# A nanobody against ribosomal protein bL9

The target is large ribosomal subunit protein bL9 from Enterobacterales.

Target sequence: MEVILLEEVKINEVKKLGILGDKVNVKTGYARNFLIPQGKAVQATKKNIENFDTLRARMEAELAKNQAKARDRVDEFEKLGNVTLEAKVGANDKLFGSIGSNDIAQAITTAGVPVSKKEVRLKDKLAIRSLGVHEIHIQVAQDVSARLTVTVVAQE

Starting nanobody, numbered sequentially: QVQLVESGGGLVQPGGSLRLSCAASGSTFSITAMGWYRQAPGKQRELVAHITRKGSSLYADSVKGRFTISRDNAKNTVYLQMNSLKPEDTAVYYCNEAPAYRVDTGEFVAPGYNSWGQGTQVTVSS

This is the structural model for those sequences.
Amino acid sequence: MEVILLEEVKINEVKKLGILGDKVNVKTGYARNFLIPQGKAVQATKKNIENFDTLRARMEAELAKNQAKARDRVDEFEKLGNVTLEAKVGANDKLFGSIGSNDIAQAITTAGVPVSKKEVRLKDKLAIRSLGVHEIHIQVAQDVSARLTVTVVAQE
Amino acid sequence: QVQLVESGGGLVQPGGSLRLSCAASGSTFSITAMGWYRQAPGKQRELVAHITRKGSSLYADSVKGRFTISRDNAKNTVYLQMNSLKPEDTAVYYCNEAPAYRVDTGEFVAPGYNSWGQGTQVTVSS
């Protein structure tokens, strides 16, 4: 019996039957008593193949759309290049407080590139406490980040 | 709108010097904070030096002691004096007038525009 997988199906720890969307041949009993009743596969009828191909094309188009949006956002951050923050300075050029992800996200957004604090990645996850140039990253997508500099200067 | 024009780039031998200029022009120029940035082939743009409205300066660690940023408010010009040049300093150099975000108020304290010049090439050949 030929079936379309609706999820990853493993045979054992090393081998797998396939992944989502794979069309595979299996013993009829395995399909009818395990895969299909548990919602792990559907029979590869002409109608089911057409319906799944349509769904897969839609999912792939949505993924491509999201990847294009991620690339566009990286370009915006790279074009921005730097944001400059003024902060009050105490002794030894140390800030009275610190500059965290929220402050940086606000500065970037006000500069014209919308970003949330959850997307801002600080070096070693530490807040900025000194004047000068600091490198940060914006996590745009799981495997896509943009590099940006934050320049901290004394409030005059 | 403010227009920024860089000049003074060129080819120089290691150990040599160049002076870059960034002239601001336009009907409504306001000198605030200015920065010099550079971008080498295949690398992201990085800050080299920054000068505040009142003349305080900051430098990237890679250029401290070799580069000096200064400003001439009468000429609406910012300078970058580059001494003891190294092959690693080879890049296109850009000046930038960026709005400053004040952390305690959440407001900009500089022009509302992020203005970049067209860039000037600096090449240090070994």
């Amino acid at each position: 019996m030929e079936v379309i997988l609706l999820e990853e199906v493993k045979i054992n720890e090393v081998k797998k039957l396939g992944i989502l969307g794979d069309k595979v041949n299996v013993k009829t009993g395995y399909a009818r008593n395990f895969l299909i009743p548990q919602g792990k596969a559907v029979q590869a009828t002409k109608k089911n193949i057409e319906n799944f191909d349509t769904l897969r094309a839609r999912m792939e188009a949505e993924l491509a759309k999201n990847q294009a949006k991620a690339r566009d956002r990286v370009d915006e951050f790279e074009k921005l290049g730097n944001v400059t923050l003024e902060a009050k300075v105490g002794a030894n050029d140390k800030l009275f407080g610190s500059i965290g992800s929220n402050d940086i996200a606000q500065a970037i957004t006000t500069a014209g590139v919308p970003v949330s604090k959850k997307e801002v990645r600080l070096k070693d996850k530490l807040a900025i406490r000194s004047l000068g140039v600091h490198e940060i990253h914006i996590q745009v997508a799981q495997d896509v980040s943009a590099r940006l500099t934050v320049t901290v200067v004394a409030q005059e | 709108q403010v227009q920024l024009v860089e000049s003074g780039g060129g080819l120089v031998q290691p150990g040599g010097s160049l002076r870059l200029s960034c002239a601001a022009s336009g009907s409504t120029f306001s000198i605030t904070a200015m920065g010099w940035y550079r971008q080498a082939p295949g690398k992201q743009r990085e800050l080299v030096a920054h000068i505040t409205r009142k003349g305080s300066s900051l430098y990237a660690d890679s250029v401290k002691g070799r580069f000096t940023i200064s400003r001439d408010n009468a000429k609406n010009t910012v300078y970058l004096q580059m001494n003891s040049l190294k092959p690693e300093d080879t890049a296109v150099y850009y000046c930038n007038e960026a709005p400053a975000y004040r952390v305690d108020t959440g407001e900009f304290v500089a022009p509302g525009y992020n203005s970049w010049g067209q860039g000037t090439q600096v090449t240090v050949s070994s």

Structures and effects on binding are all computed, not measured, and reflect how a structure prediction model rates each interface.

## CDR3 along the target's strand

The first mutant has proline in place of His50, which packs against the target's Thr151 and Val153, and arginine in place of Tyr101, which pairs backbones with the target's Thr84 and Glu86 and touches Leu85, Gln106 and Ala107. The calculation strongly disfavors it. No reliable binding mode emerges; proline may distort its strand, or arginine may suit a largely nonpolar patch poorly.

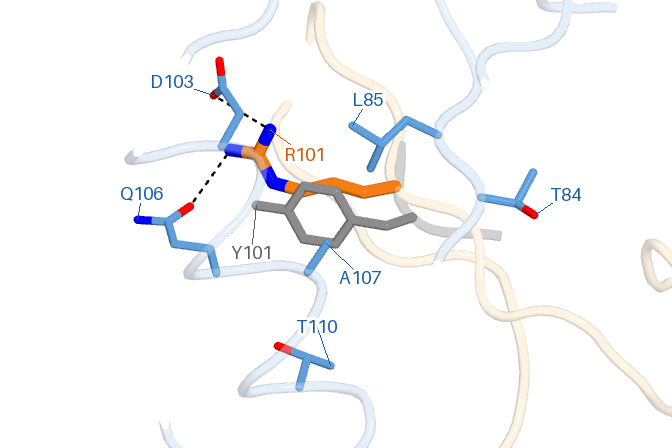
Arginine in place of Tyr101 near the target's Leu85 and Ala107, with the old side chain gray, the new orange and the target blue. Each close-up shows one of several predicted models, with close polar atoms joined by dashes; the discussion ignores those that don't recur across predictions.

Next come asparagine in place of Leu58, valine in place of both Ala100 and Tyr101, and glycine in place of Asp104. Leu58 grazes the target around Gly132, Ala100 touches Glu86, Tyr101 lies along the strand, and Asp104 bonds to Lys88 and Gln155. This set is favored and becomes the working design. Asn58 meets the target's Gly132, Val100 meets Thr84, and Val101 keeps the backbone pairing while reaching Thr110; Gly104 makes no lasting contact. Valine's preference for strands may help, though no substitution is isolated.

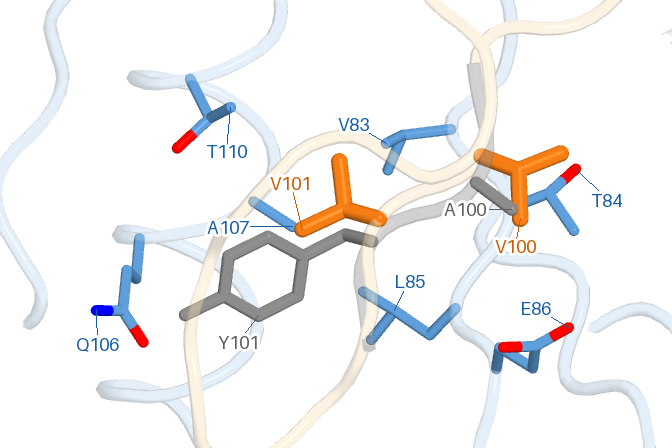
Valine in place of Ala100 and Tyr101, beside the target's Thr84, Glu86 and Thr110.

Leucine then goes in place of Gly106, whose backbone hydrogen-bonds to the target's Thr110. The calculation heavily disfavors it and cannot place the nanobody with confidence. The loop probably needs glycine's flexibility or small size.

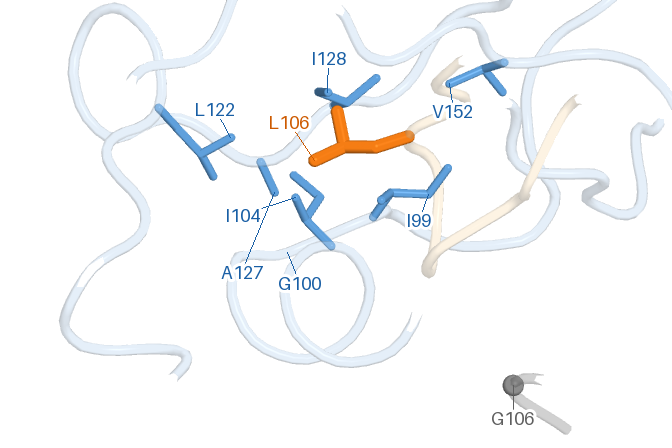
Leucine in place of Gly106, overlaid on the earlier pose near the target's Ile99 and Ile128.

## CDR2 and the CDR3 tip

With alanine in place of Asn58, which rests on the target's Gly132, the calculation is essentially indifferent. Alanine keeps that contact, so the amide seems dispensable. Asn58 stays.

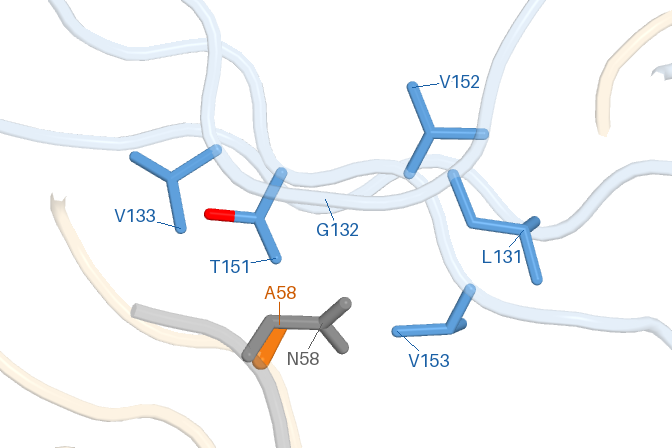
Alanine in place of Asn58, near the target's Gly132 and Thr151.

Another mutant combines serine in place of Lys54, threonine in place of Asn58, arginine in place of Tyr59 and serine in place of Thr105. The first two old residues touch the target's Glu156 and Gly132; the others skim Val133 and Gln106. It is strongly disfavored. The nanobody shifts, and neither Ser54 nor Arg59 holds a contact. Losing a lysine beside a glutamate could contribute.

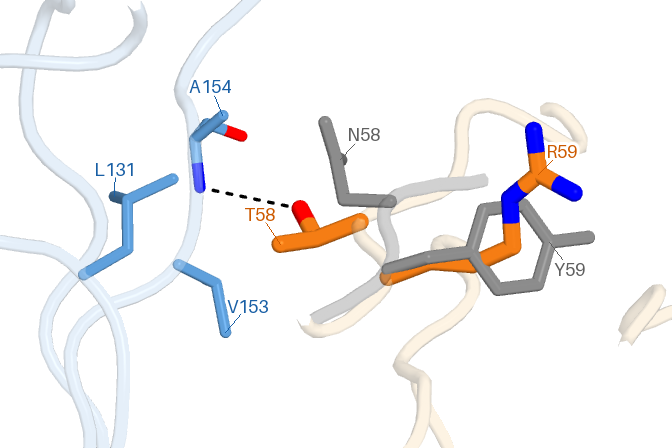
Threonine in place of Asn58 and arginine in place of Tyr59, near the target's Leu131 and Val153, with the old binder overlaid on the new pose.

Phenylalanine in place of Gly106, the backbone partner of the target's Thr110, is sharply disfavored. The docking becomes uncertain, as with leucine, suggesting that this position cannot accommodate bulk.

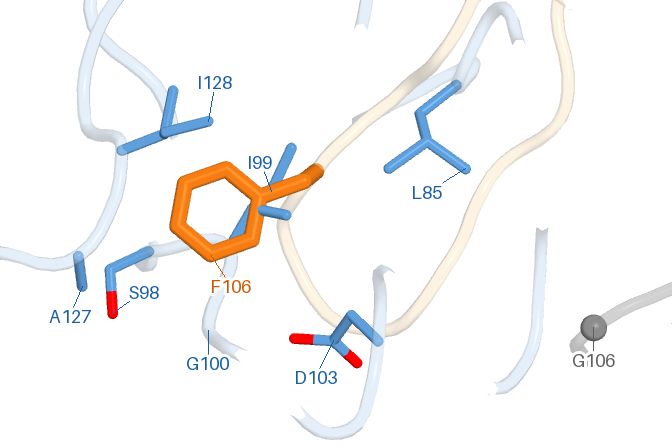
Phenylalanine in place of Gly106, overlaid on the earlier pose near the target's Ile99 and Asp103.

Now arginine goes in place of His50, isoleucine in place of Tyr59, and tyrosine in place of both Thr105 and Phe108. His50 packs against the target's Thr84 and Thr151, and Phe108 against Thr110 and Ala111; the other two only brush the surface. The calculation strongly disfavors the combination and finds no dependable pose. Both mutants lacking His50 behave this way, but each has other substitutions.

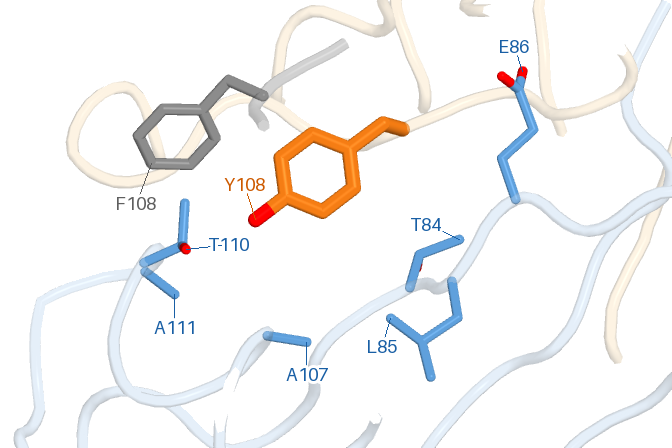
Tyrosine in place of Phe108, overlaid on the earlier pose beside the target's Thr110 and Ala111.

## The CDR3 base and its surroundings

Threonine in place of Ala98, which scarcely reaches the target's Thr84, is strongly favored and joins the working design. Thr98 hydrogen-bonds to Thr84 and packs against Asn82, while the framework gains contacts with the target's Gly81, Arg147 and Thr149. A small polar side chain apparently fills a gap against a polar face. Gly106 loses its hydrogen bond, which therefore seems inessential.

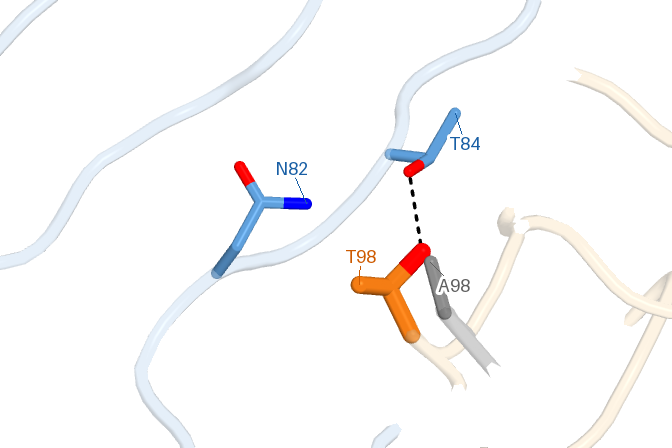
Threonine in place of Ala98, with the target's Asn82 and Thr84.

The next mutant has glycine in place of Pro99 and lysine in place of Gly104, which has no stable partner. Pro99 nestles against the target's Leu80, Val83 and Ala111 and pairs backbones with Thr84. The result is heavily disfavored. Lys104 forms a salt bridge with the target's Asp103, but Gly99 hardly touches anything. Losing proline's nonpolar packing and rigidity is the likelier cause.

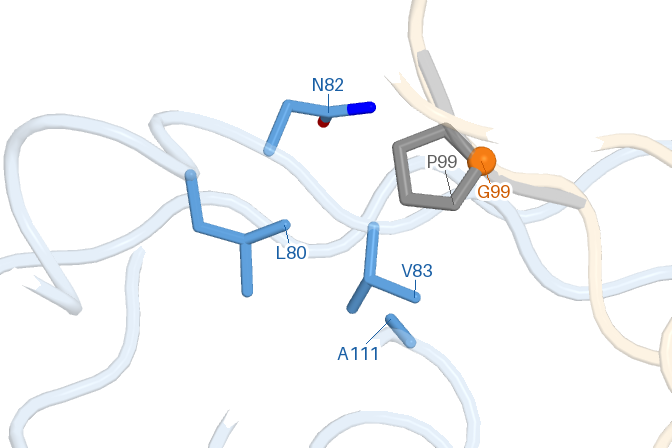
Glycine in place of Pro99, near the target's Leu80, Val83 and Ala111.

Asparagine in place of Thr52, which leans on the target's Val153, comes with serine in place of Thr105, which grazes Gln106. The calculation disfavors the pair. Ser105 behaves much as before, whereas Asn52 loses contact, perhaps for want of threonine's methyl group.

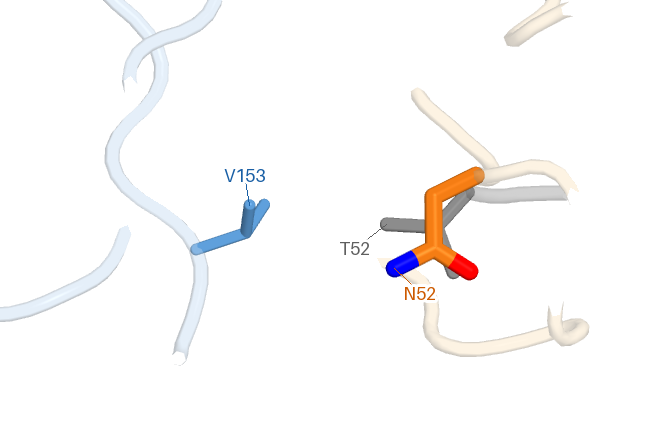
Asparagine in place of Thr52, beside the target's Val153.

## The middle and far side of CDR3

Here tyrosine goes in place of Val103, leucine in place of Asn58, proline in place of Gly112 and serine in place of Asn114. Val103 pairs backbones with the target's Glu86 and packs among Leu85, Ala87 and Ile99. Asn58 touches Gly132, Asn114 touches Lys79, and Gly112 has no regular partner. This mutant is strongly disfavored. Tyr103 keeps the pairing and hydrogen-bonds to the target's Ser98 backbone but leaves Leu85, while Ser114 and the framework loosen their contacts. The ring may be too large, or proline may strain the loop.

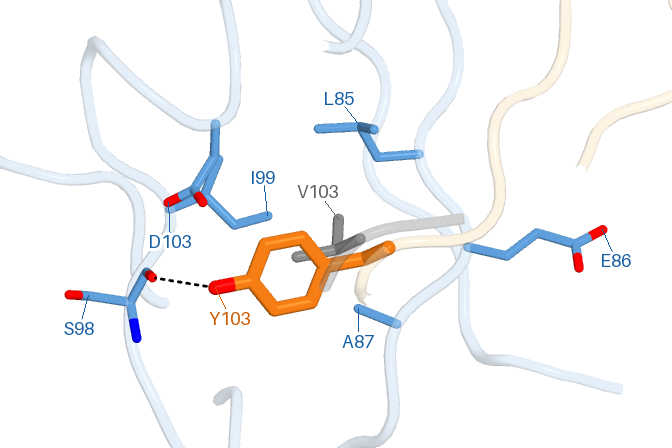
Tyrosine in place of Val103, among the target's Leu85, Ser98 and Ile99.

Then tyrosine goes in place of Val101, which touches the target's Ala107 and Thr110, and alanine in place of Val103, over Leu85 and Ile99. The calculation disfavors this by a wide margin. Backbone pairing survives and Tyr101 reaches Ala111, but Ala103 packs against Ile99 alone and framework contacts drop away. Underfilling that hollow is a plausible cost.

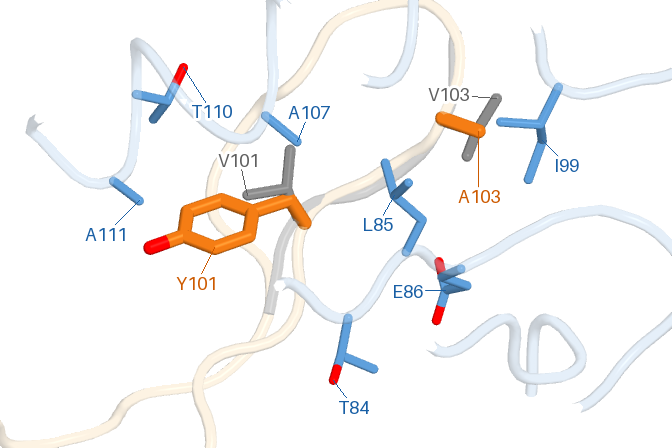
Tyrosine in place of Val101 and alanine in place of Val103, with the target's Leu85, Ile99 and Thr110.

Aspartate returns in place of the unengaged Gly104, alongside leucine in place of Phe108, which rests on the target's Thr110. Favored by the calculation, both enter the working design. Asp104 restores the salt bridge to the target's Lys88, and Leu108 still covers Thr110. Charge pairing is the more visible explanation, although leucine may contribute.

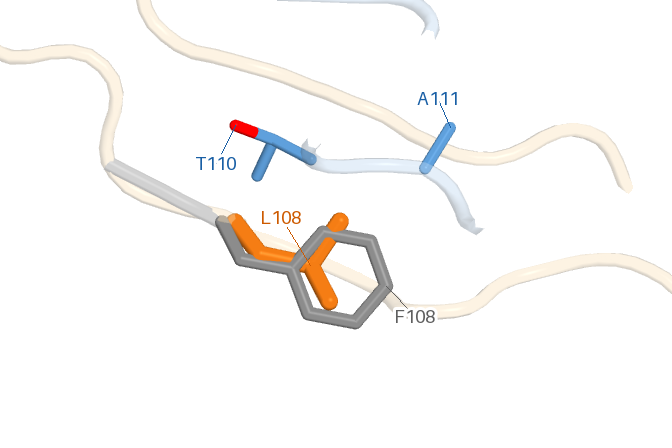
Leucine in place of Phe108, beside the target's Thr110 and Ala111.

Lysine in place of Val103, now touching the target's Leu85, Ile99 and Asp103, accompanies serine in place of Tyr113, which has no persistent contact. The calculation shows no real preference, and neither is kept. Lys103 retains the backbone pairing and packs against Leu85, Ala87 and Ile99, presumably using its aliphatic stem as a substitute for valine.

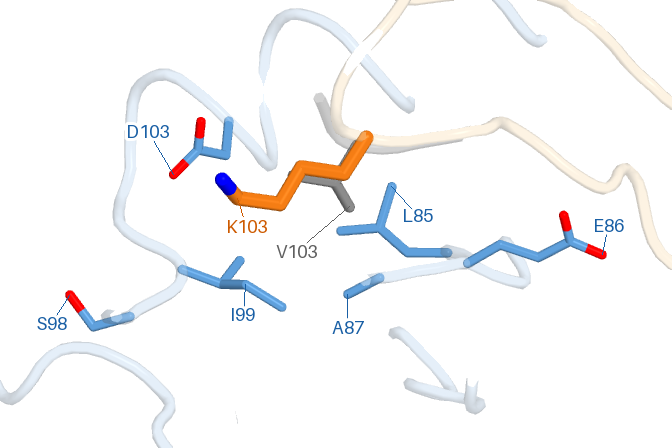
Lysine in place of Val103, among the target's Leu85, Ala87 and Ile99.

## CDR2 and the CDR3 contacts with strand and helix

Threonine in place of Asn58, which now touches the target's Gly132 and Thr151, is neither favored nor disfavored and is not adopted. Both contacts persist, so this substitution probably did not drive the earlier shift in pose.

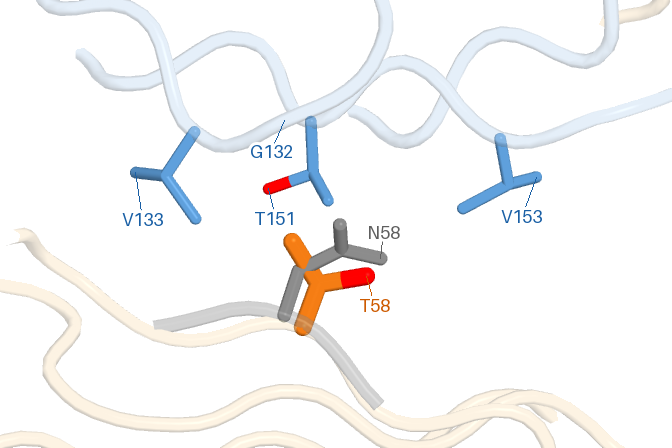
Threonine in place of Asn58, near the target's Gly132 and Thr151.

Another set has glycine in place of Ser56, arginine in place of both Tyr59 and Leu108, and lysine in place of Arg102. Ser56 and Tyr59 skim the target, Leu108 covers its Thr110, and Arg102 forms a salt bridge with Glu86 and touches Gln155. The calculation disfavors it. Arg108 hydrogen-bonds to the target's Ala111 backbone, but Lys102 barely reaches either partner, suggesting that positive charge alone is insufficient there.

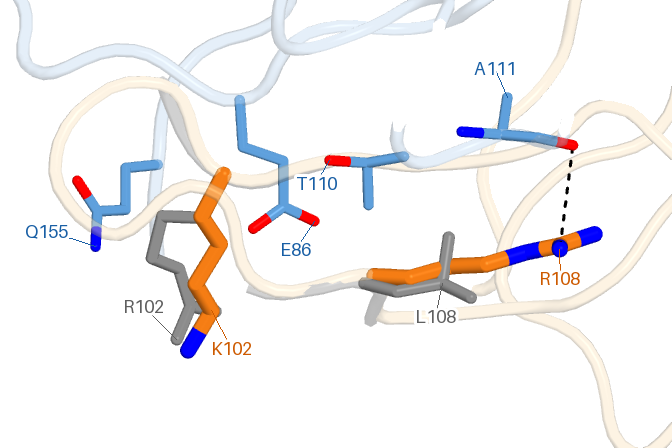
Arginine in place of Leu108 and lysine in place of Arg102, with the target's Glu86, Ala111 and Gln155.

Glutamine in place of both Pro99 and Tyr113 comes with glutamate in place of Asp104 and proline in place of Leu108. Pro99 sits against the target's Leu80, Val83 and Ala111, Asp104 pairs with Lys88, Leu108 covers Thr110, and Tyr113 is free. This mutant is disfavored. Glu104 and Pro108 keep their partners, but Gln99 only grazes the surface and Thr98 loses its hydrogen bond, again implicating the loss of Pro99.

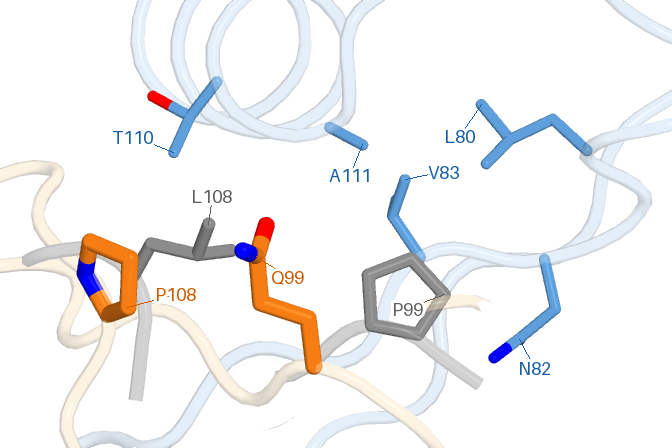
Glutamine in place of Pro99 and proline in place of Leu108, near the target's Leu80, Val83 and Thr110.

Threonine in place of Val103, over the target's Leu85, Ile99 and Asp103, leaves the calculation about even, so valine stays. Similar in shape, Thr103 keeps the Leu85 and Ile99 packing and adds a hydrogen bond to the Glu86 backbone, without evident benefit.

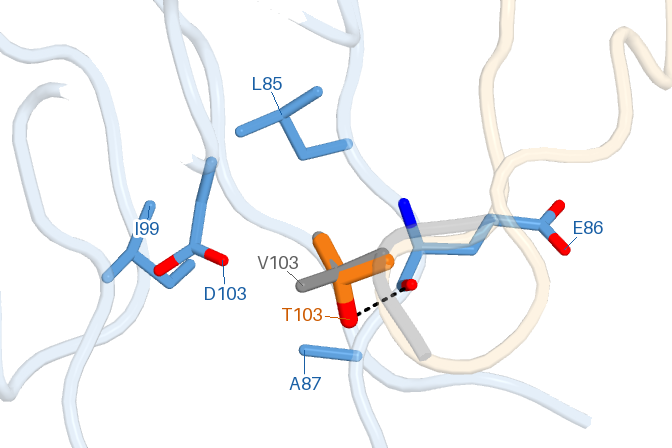
Threonine in place of Val103, with the target's Leu85, Glu86 and Ile99.

## What the target wants

The best design overall is the working design that gained Leu108 and regained Asp104. It differs from the start at Asn58, Thr98, Val100, Val101 and Leu108, and the calculation strongly favors it over that start, with a confidently predicted interface.

Final sequence: QVQLVESGGGLVQPGGSLRLSCAASGSTFSITAMGWYRQAPGKQRELVAHITRKGSSNYADSVKGRFTISRDNAKNTVYLQMNSLKPEDTAVYYCNETPVVRVDTGELVAPGYNSWGQGTQVTVSS

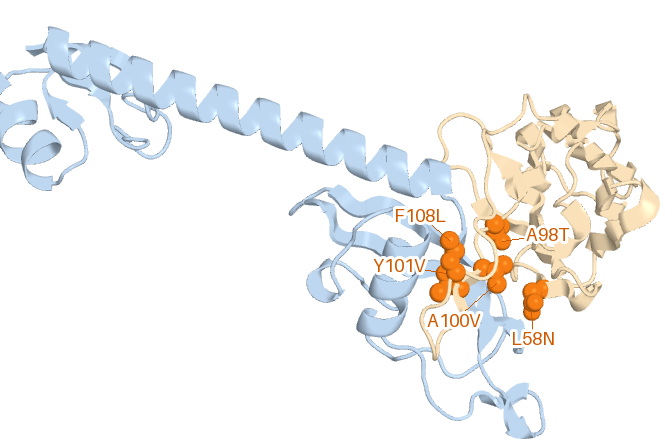
The final complex, with the target pale blue, the binder pale orange and side chains that differ from the start as orange spheres.

The predictions favor a CDR3 that pairs backbones with the target's Thr84 and Glu86 through binder positions 99, 101 and 103. The clearest single gain is threonine at 98, against the target's Asn82 and Thr84. The favored designs keep proline at 99 and compact valines at 100 and 101. Position 103 appears to need a side chain that covers the target's Leu85 and Ile99, as valine, threonine and lysine do.

Around this core, the predictions favor Arg102 and an acidic residue at 104, facing the target's Glu86 and Lys88, and leucine at 108 over its Thr110. His50, Thr52 and Lys54 are best retained, while position 58 accepts several small residues. Avoid bulk at Gly106 above all and, more tentatively, replacing Pro99 or putting alanine or tyrosine at 103.